# A nanobody against the DnaA helix-turn-helix

The starting design is a nanobody set against the helix-turn-helix of DnaA, the bacterial replication initiator, from Alphaproteobacteria.

Target: MSGYDIRKLALTPAQKILSEVADRHGLTVADLRGRSRGTTIVRARQEAMYRLRAELTLSCPTVAGVINRDHTTVSHGAHAHADRHGLPKTWRTREAR

Starting nanobody: QVQLVESGGGLVQAGGSLRLSCAASGFTISNSMSHWYRQAPGKEREWVAAIYGSYDTTHYADSVKGRFTISRDNAKNTVYLQMNSLKPEDTAVYYCNVHKFLRGGGSANYWGQGTQVTVSS

Modelled complex:
């Protein structure tokens, strides 16, 4: 591509999920990717982790990059969210621990 | 007034097929987390299949992979479960479930009344 490519401001599927989760919780995507540890923010991150794993079938390492966390935090967070809301753990239990 | 109504259950011989329907009213199922569960007599309810989000990502329990297909028709506001190669162990009441996330981080779960599937050997 020559020079500046005028890209649409379209979100990737992962960015769209982050934006939807942030909006529903009254947060920003920066809050989800940031260092804050309040209960509301932690639960919103865990919701995003679950949705990225379940809706986009992303691996824990891939989700970790998207939400700026390490992959064991993603594994724990997706499980915690599923347990809290009575949702199925759609990934394989051994792999997604 | 939110309601989920399952239909399409019945008696079928082993190796046969059935298609279950779950018609939703009072809300839109598009972009939802929709599930099928089943409960056999004397057993705990178990998850069977799911269809999630705007991409219609599907998931299946290992016991039904390759035999069952979940799908969604947004125009009819209905979720389906196509069940092929049925076995006697598939005998159960099948339940439709839809999970919705609410503002503020809460959630709502909606359940149908169930439809009986009986597979004779």
């Amino acid at each position: 591509m020559s020079g500046y490519d005028i890209r649409k401001l379209a979100l990737t599927p992962a960015q769209k999920i982050l934006s939807e989760v942030a909006d529903r919780h009254g947060l920003t995507v920066a809050d989800l990717r940031g260092r804050s540890r309040g209960t509301t923010i932690v639960r919103a991150r865990q919701e995003a982790m679950y949705r990225l794993r379940a809706e986009l079938t992303l691996s824990c390492p891939t989700v970790a990059g998207v939400i700026n966390r390490d992959h064991t935090t993603v594994s724990h967070g997706a499980h915690a969210h599923a347990d809290r809301h009575g949702l199925p753990k759609t990934w394989r239990t051994r792999e997604a621990r | 007034q939110v309601q989920l109504v399952e239909s399409g259950g019945g008696l079928v011989q082993a190796g046969g097929s059935l298609r279950l329907s779950c018609a939703a009213s009072g809300f839109t199922i598009s972009n939802s987390m929709s599930h099928w569960y089943r409960q056999a007599p004397g057993k705990e309810r178990e998850w069977v299949a799911a269809i999630y989000g705007s991409y219609d990502t599907t998931h299946y329990a290992d016991s039904v992979k390759g035999r069952f297909t979940i799908s969604r028709d947004n125009a009819k506001n209905t979720v389906y479960l196509q069940m092929n190669s049925l076995k006697p162990e598939d005998t159960a009441v099948y339940y439709c479930n839809v999970h919705k996330f609410l503002r503020g981080g809460g959630s709502a779960n909606y359940w149908g009344q169930g439809t009986q599937v009986t597979v004779s050997s």

Residues are numbered sequentially along each chain, without an antibody numbering scheme. Every structure and binding outcome here is computed, and none is measured.

The nanobody's CDR2 lies against the target's helical Tyr50, Ala54 and Glu55, while its CDR3 spans target Arg24 to His85. From CDR1, Met33 reaches target Tyr50, Glu55 and Leu87, and His35 joins framework Trp47 on the target's loop residue Pro88. Each variant mutates the running best, initially this design, and is compared with it.

## Contacts along CDR3 and CDR2

Arg103Leu replaces a CDR3 arginine that forms a salt bridge with target Asp23 and hydrogen-bonds to its backbone. The mutation is predicted to be tolerated, with no real change, and is not kept. Leucine only grazes target Arg24, so the salt bridge apparently contributes little, as is common for charge pairs exposed to water.

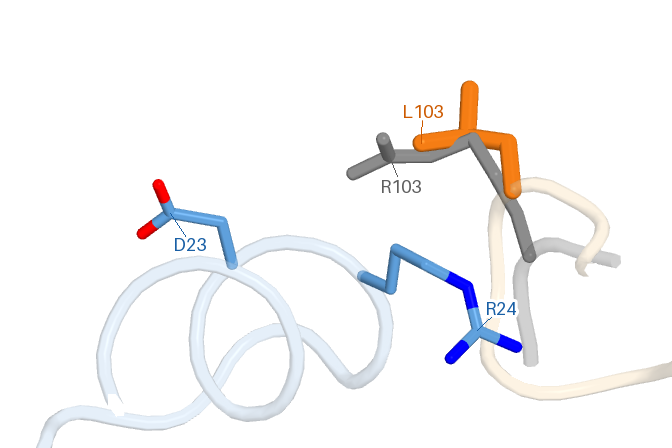
Arg103Leu near target Asp23 and Arg24, with the old side chain gray, the new one orange and target residues blue. The close-ups each come from a single predicted structure, whose polar contacts are dashed; only those that persist from model to model count as bonds in the text.

Gly53Tyr+Leu102Tyr alters a CDR2 glycine that brushes target Glu55 and a CDR3 leucine that brushes target Arg24. The modelled interaction gets much weaker. Tyr53 hydrogen-bonds to target Arg51, the Tyr102 backbone to Arg24, and binder Ser54 to Glu20 and Arg51, yet binder Tyr52 stops packing against target Tyr50. The added bulk may disturb CDR2, though neither mutation can be blamed alone.

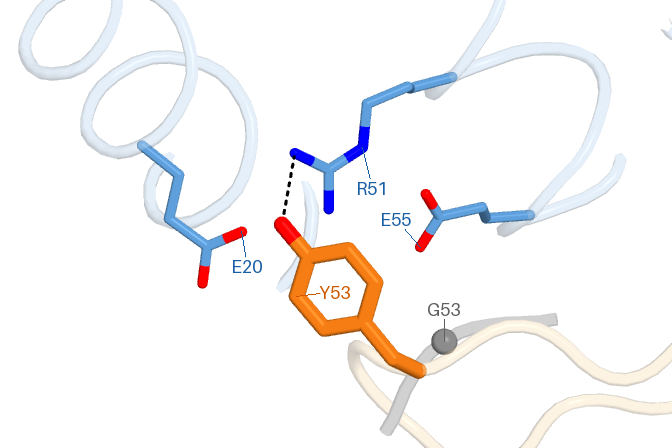
Gly53Tyr with target Glu20, Arg51 and Glu55.

Ser107Thr adds a methyl group to a CDR3 serine that hydrogen-bonds to target His85. Predicted binding stays about level, and the starting design remains the running best. Threonine packs against His85 instead, perhaps an even trade.

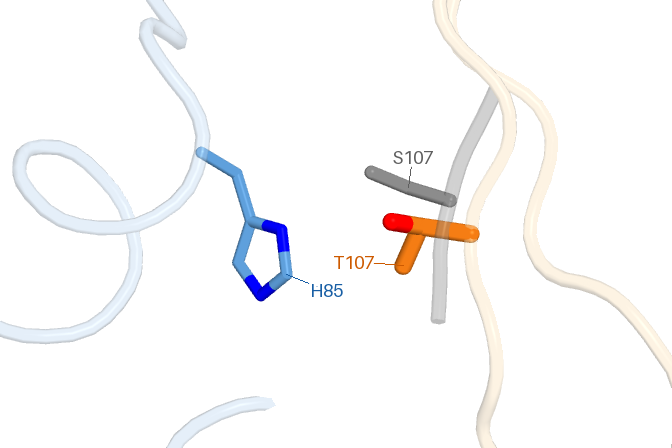
Ser107Thr beside target His85.

His99Phe changes a CDR3 ring resting on target His85 and Leu87. This is predicted to improve binding, and the variant becomes the running best. Phenylalanine touches the same residues, so the likely gain is chemical: a nonpolar ring suits leucine and has no nitrogens to strip of water.

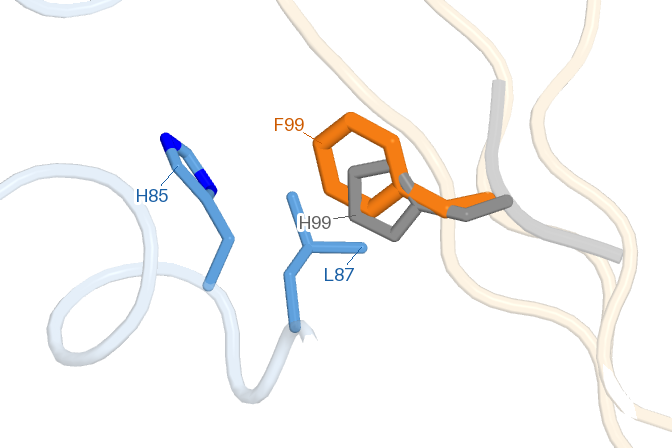
His99Phe with target His85 and Leu87.

## CDR2 against the target's helices

Tyr55Trp enlarges a ring that sits on target Pro13 and Leu56. The modelled interaction is essentially unchanged, so tyrosine stays. Tryptophan also reaches target Ile17, and binder Ser107 picks up a hydrogen bond to His85. This patch seems to accept either aromatic without rewarding extra size.

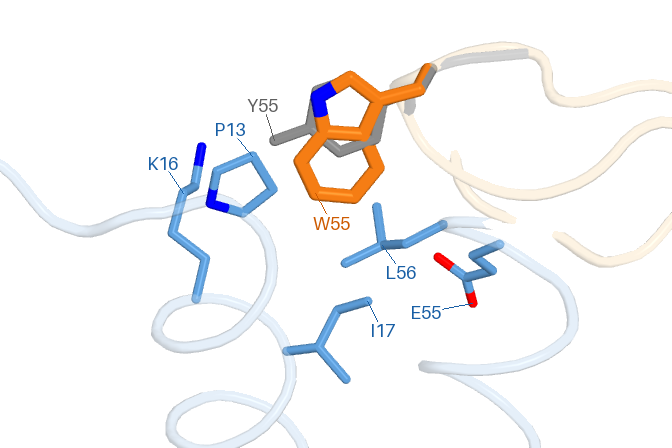
Tyr55Trp among target Pro13, Ile17 and Leu56.

Tyr52Phe removes the hydroxyl from a residue that hydrogen-bonds to target Tyr50 and packs against Tyr50, Ala54, Glu55 and Thr90. The mutation is predicted to be highly damaging. The variant cannot be placed reliably on the target, suggesting that the hydroxyl helps fix the ring in position.

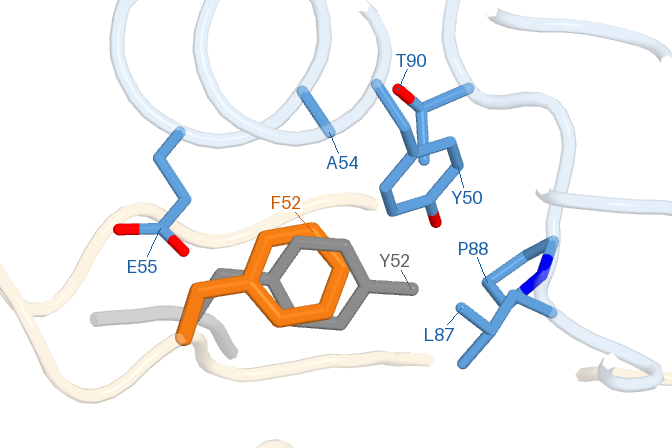
Tyr52Phe with target Tyr50, Ala54, Glu55 and Thr90.

Tyr52Asn+His59Asn replaces that tyrosine along with a histidine that hydrogen-bonds to the target's Ala54 backbone and lies against Ala54 and Thr90. Predicted binding is severely impaired. Asn52 only skims Ala54, Glu55 and Thr90, while Asn59 keeps just the Thr90 packing. Both side chains are probably too short to reproduce the original hydrogen bonds.

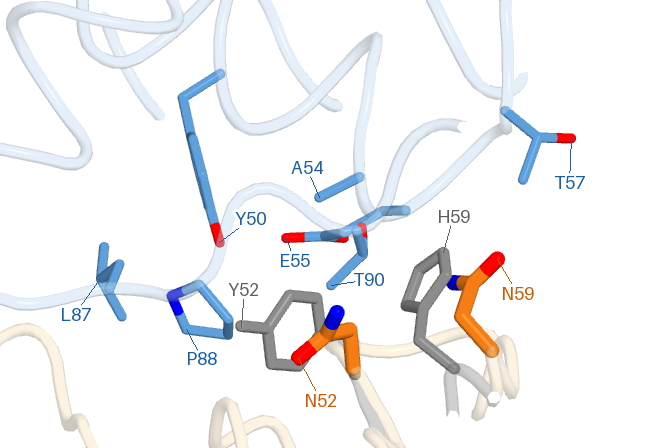
Tyr52Asn+His59Asn with target Tyr50, Ala54, Glu55 and Thr90.

Tyr52Phe+Phe101Leu again removes the hydroxyl bonded to target Tyr50, and shrinks a CDR3 ring lying against target Arg24, Glu47 and Arg51. The modelled interaction weakens sharply. Phe52 packs against Tyr50, Ala54, Pro88 and Thr90 without the hydrogen bond, Leu101 loses Arg51, and binder Met33 loses Glu55. Tyr52Phe alone could account for the result, so the cost of leucine is unclear.

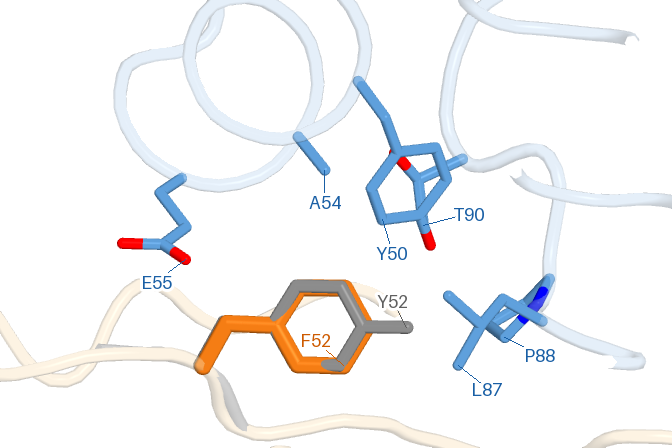
Tyr52Phe with target Tyr50, Ala54, Pro88 and Thr90.

## Around the target's histidines and Glu55

Phe99Trp puts a larger ring against target His85 and Leu87, where phenylalanine packs. It is predicted to impair binding greatly, and no dependable pose emerges. A site that accommodates histidine or phenylalanine may lack room for tryptophan's fused rings.

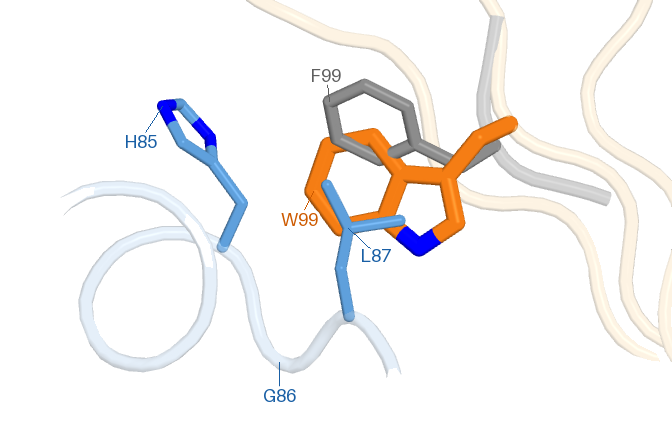
Phe99Trp beside target His85, Gly86 and Leu87.

Ser107Thr returns, now alongside Phe99, where the serine makes only glancing contact with target His85. This time it is predicted to be advantageous and joins the running best. Threonine's contact is just as light, but binder Phe101 now packs against target His81. The branched side chain may steady CDR3 in this background, although its own contacts do not explain why the two attempts differ.

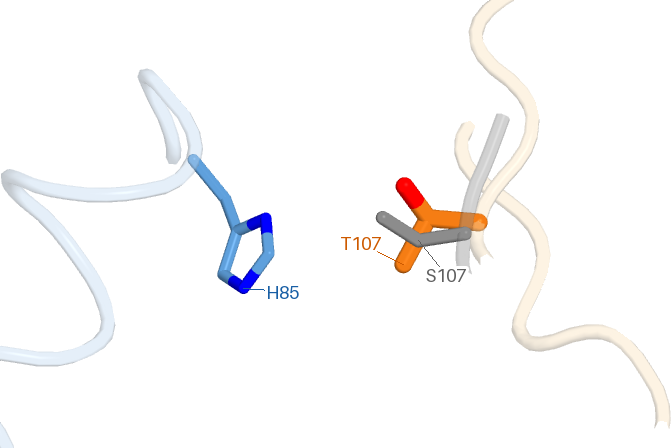
Ser107Thr next to target His85.

Met33Phe+Phe101Tyr changes the methionine touching target Tyr50, Glu55 and Leu87, and the ring touching target Arg24, Glu47, Arg51 and His81. The modelled interaction gets stronger, and both mutations are carried forward. Tyr101 retains its packing and adds a hydrogen bond to His81. Phe33 lies against Arg51 and Glu55, while binder Tyr52 loses its Glu55 contact. The new hydrogen bond and an aromatic ring beside arginine are both plausible benefits, and this variant cannot separate them.

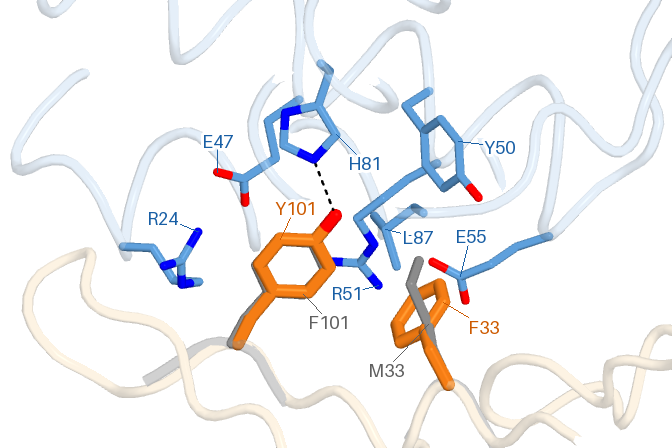
Met33Phe+Phe101Tyr with target Arg24, Glu47, Arg51, Glu55 and His81.

Thr57His+Phe99Ser replaces a CDR2 threonine that packs against target Glu55 and hydrogen-bonds to its backbone, plus the ring on target His85 and Leu87. The pair is predicted to be very damaging, leaving the binder's placement uncertain. Serine would uncover a nonpolar patch and histidine might break the backbone bond, so either could be responsible.

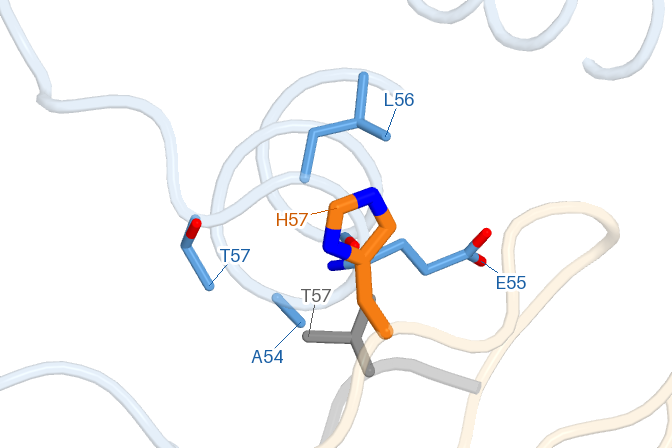
Thr57His with target Ala54, Glu55 and Leu56.

Gly53Ser+Tyr101Phe gives a side chain to the glycine near target Glu55 and removes the hydroxyl bonded to target His81. The modelled interaction gets weaker. Ser53 still only brushes Glu55, and Phe101 keeps Arg24, Glu47 and Arg51 but loses His81 entirely. Binder Phe33 gains packing on target Tyr50 and Leu87, and Tyr52 regains Glu55, without making up the difference. The lost hydroxyl is a likely cause, though serine may contribute.

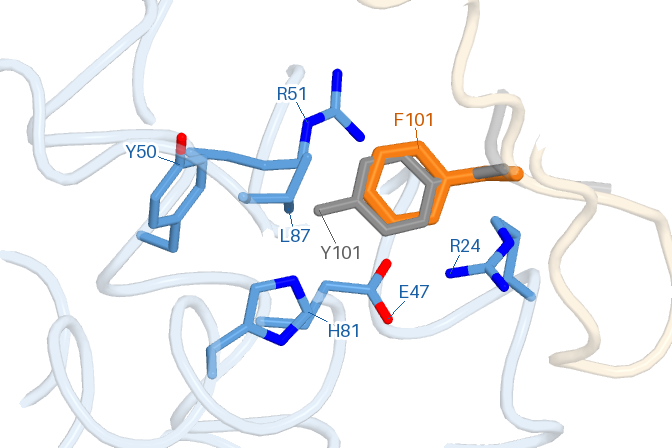
Tyr101Phe with target Arg24, Glu47, Arg51 and His81.

## CDR3 beside the target's Arg24

Tyr101Leu+Gly106Leu replaces the tyrosine spanning target Arg24, Glu47, Arg51 and His81, and a glycine whose backbone hydrogen-bonds to Arg24. Binding is predicted to be heavily impaired, with no trustworthy pose. Leucine offers neither ring nor hydroxyl at 101 and may restrict the backbone at 106, but these effects are not separated.

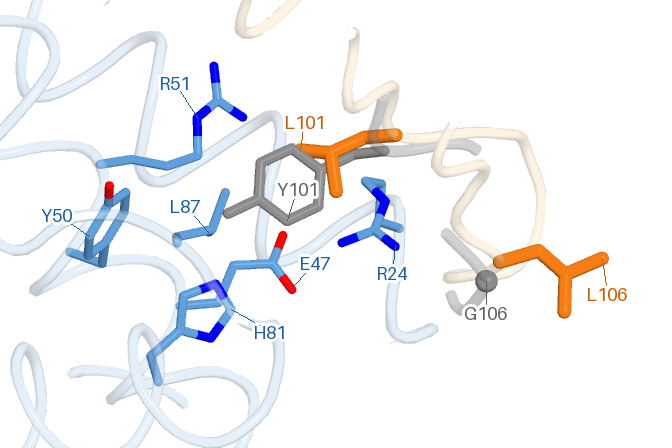
Tyr101Leu+Gly106Leu laid onto the running best's pose, with target Arg24, Glu47, Arg51 and His81.

Tyr101Asn puts a short amide in place of that same ring and its hydrogen bond to target His81. The mutation is predicted to be severely damaging, and the complex has no well-defined arrangement. Asparagine probably cannot span the site, so polarity alone seems insufficient.

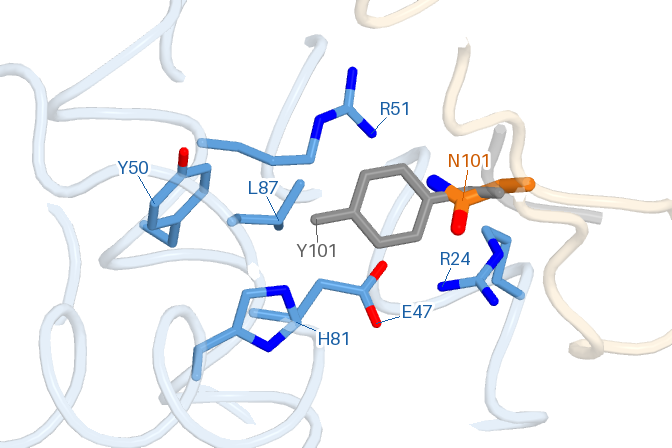
Tyr101Asn laid onto the running best's pose, with target Arg24, Glu47, Arg51 and His81.

Tyr101Gln offers a longer amide to the same target residues. Here the modelled interaction also becomes far weaker. Glutamine packs against Arg24 and hydrogen-bonds to Glu47, but misses Arg51 and His81, and binder Gly105 loses a backbone hydrogen bond to Arg24. The broad ring may both fill the site and support the neighbouring loop.

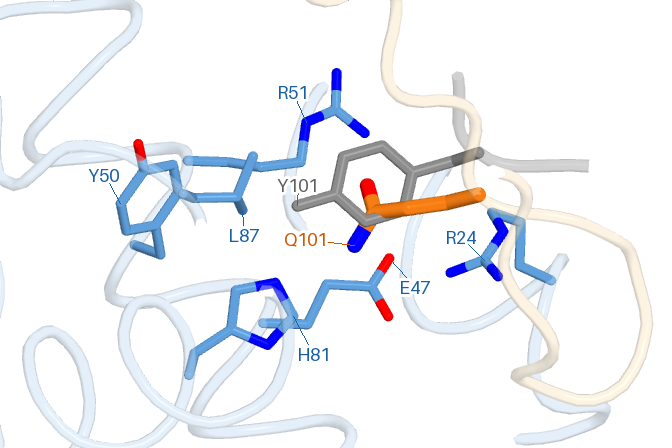
Tyr101Gln with target Arg24, Glu47, Arg51 and His81.

Gly104Asp adds a negative charge where glycine now only grazes target Arg24. It is predicted to be tolerated without clear benefit, and the running best stands. Aspartate also just grazes Arg24, while binder Asp62 gains a salt bridge to target Arg92 elsewhere. Placing an acid near an arginine apparently does not guarantee that they pair.

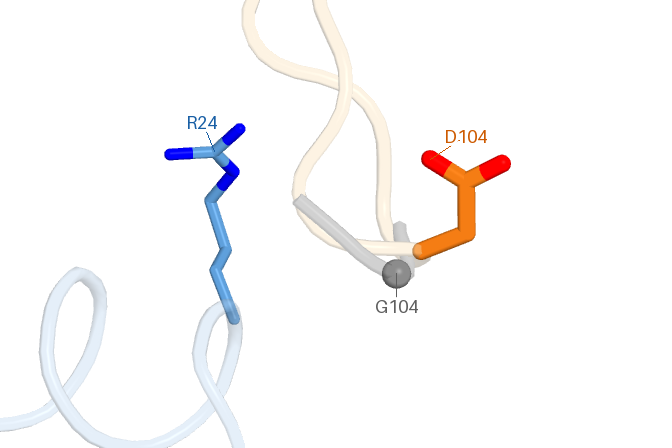
Gly104Asp near target Arg24.

## The whole interface

The best design overall carries Met33Phe+His99Phe+Phe101Tyr+Ser107Thr. Its modelled interaction is much stronger than the starting design's, and its interface is predicted with confidence.

Final nanobody: QVQLVESGGGLVQAGGSLRLSCAASGFTISNSFSHWYRQAPGKEREWVAAIYGSYDTTHYADSVKGRFTISRDNAKNTVYLQMNSLKPEDTAVYYCNVFKYLRGGGTANYWGQGTQVTVSS

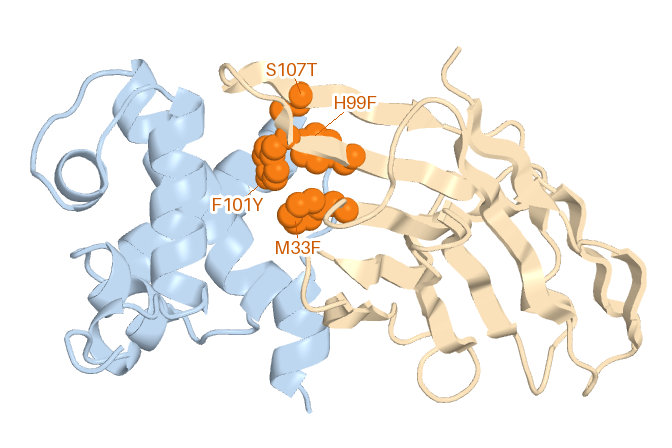
The final complex, with the target pale blue, the binder pale orange and side chains that differ from the start as orange spheres.

The predictions favor aromatic side chains matched to their sites. Binder position 52 wants tyrosine, with its hydroxyl reaching target Tyr50. Position 99 prefers phenylalanine against target His85 and Leu87. Position 101 does best as tyrosine, lying among target Arg24, Glu47 and Arg51 and hydrogen-bonding to His81. Phe33 accompanies it, although its separate value is unknown, and Thr107 helps in the Phe99 background.

Around these, the favored design keeps binder Thr57 and His59 bonded to the target backbone, His35 and Trp47 on target Pro88, and the backbones of Leu102, Gly105 and Gly106 bonded to target Arg24. Position 55 accepts tyrosine or tryptophan, and the changes tried at 103 and 104 matter little.

The predictions argue against removing the hydroxyl at 52, enlarging 99 to tryptophan, or replacing the ring at 101 with an amide. Leucine at 101, serine at 99 and side chains added at 53 or 106 also warrant caution, though they appear only in paired mutations. Extra hydrogen bonds or salt bridges at the margins bring no predicted gain on their own.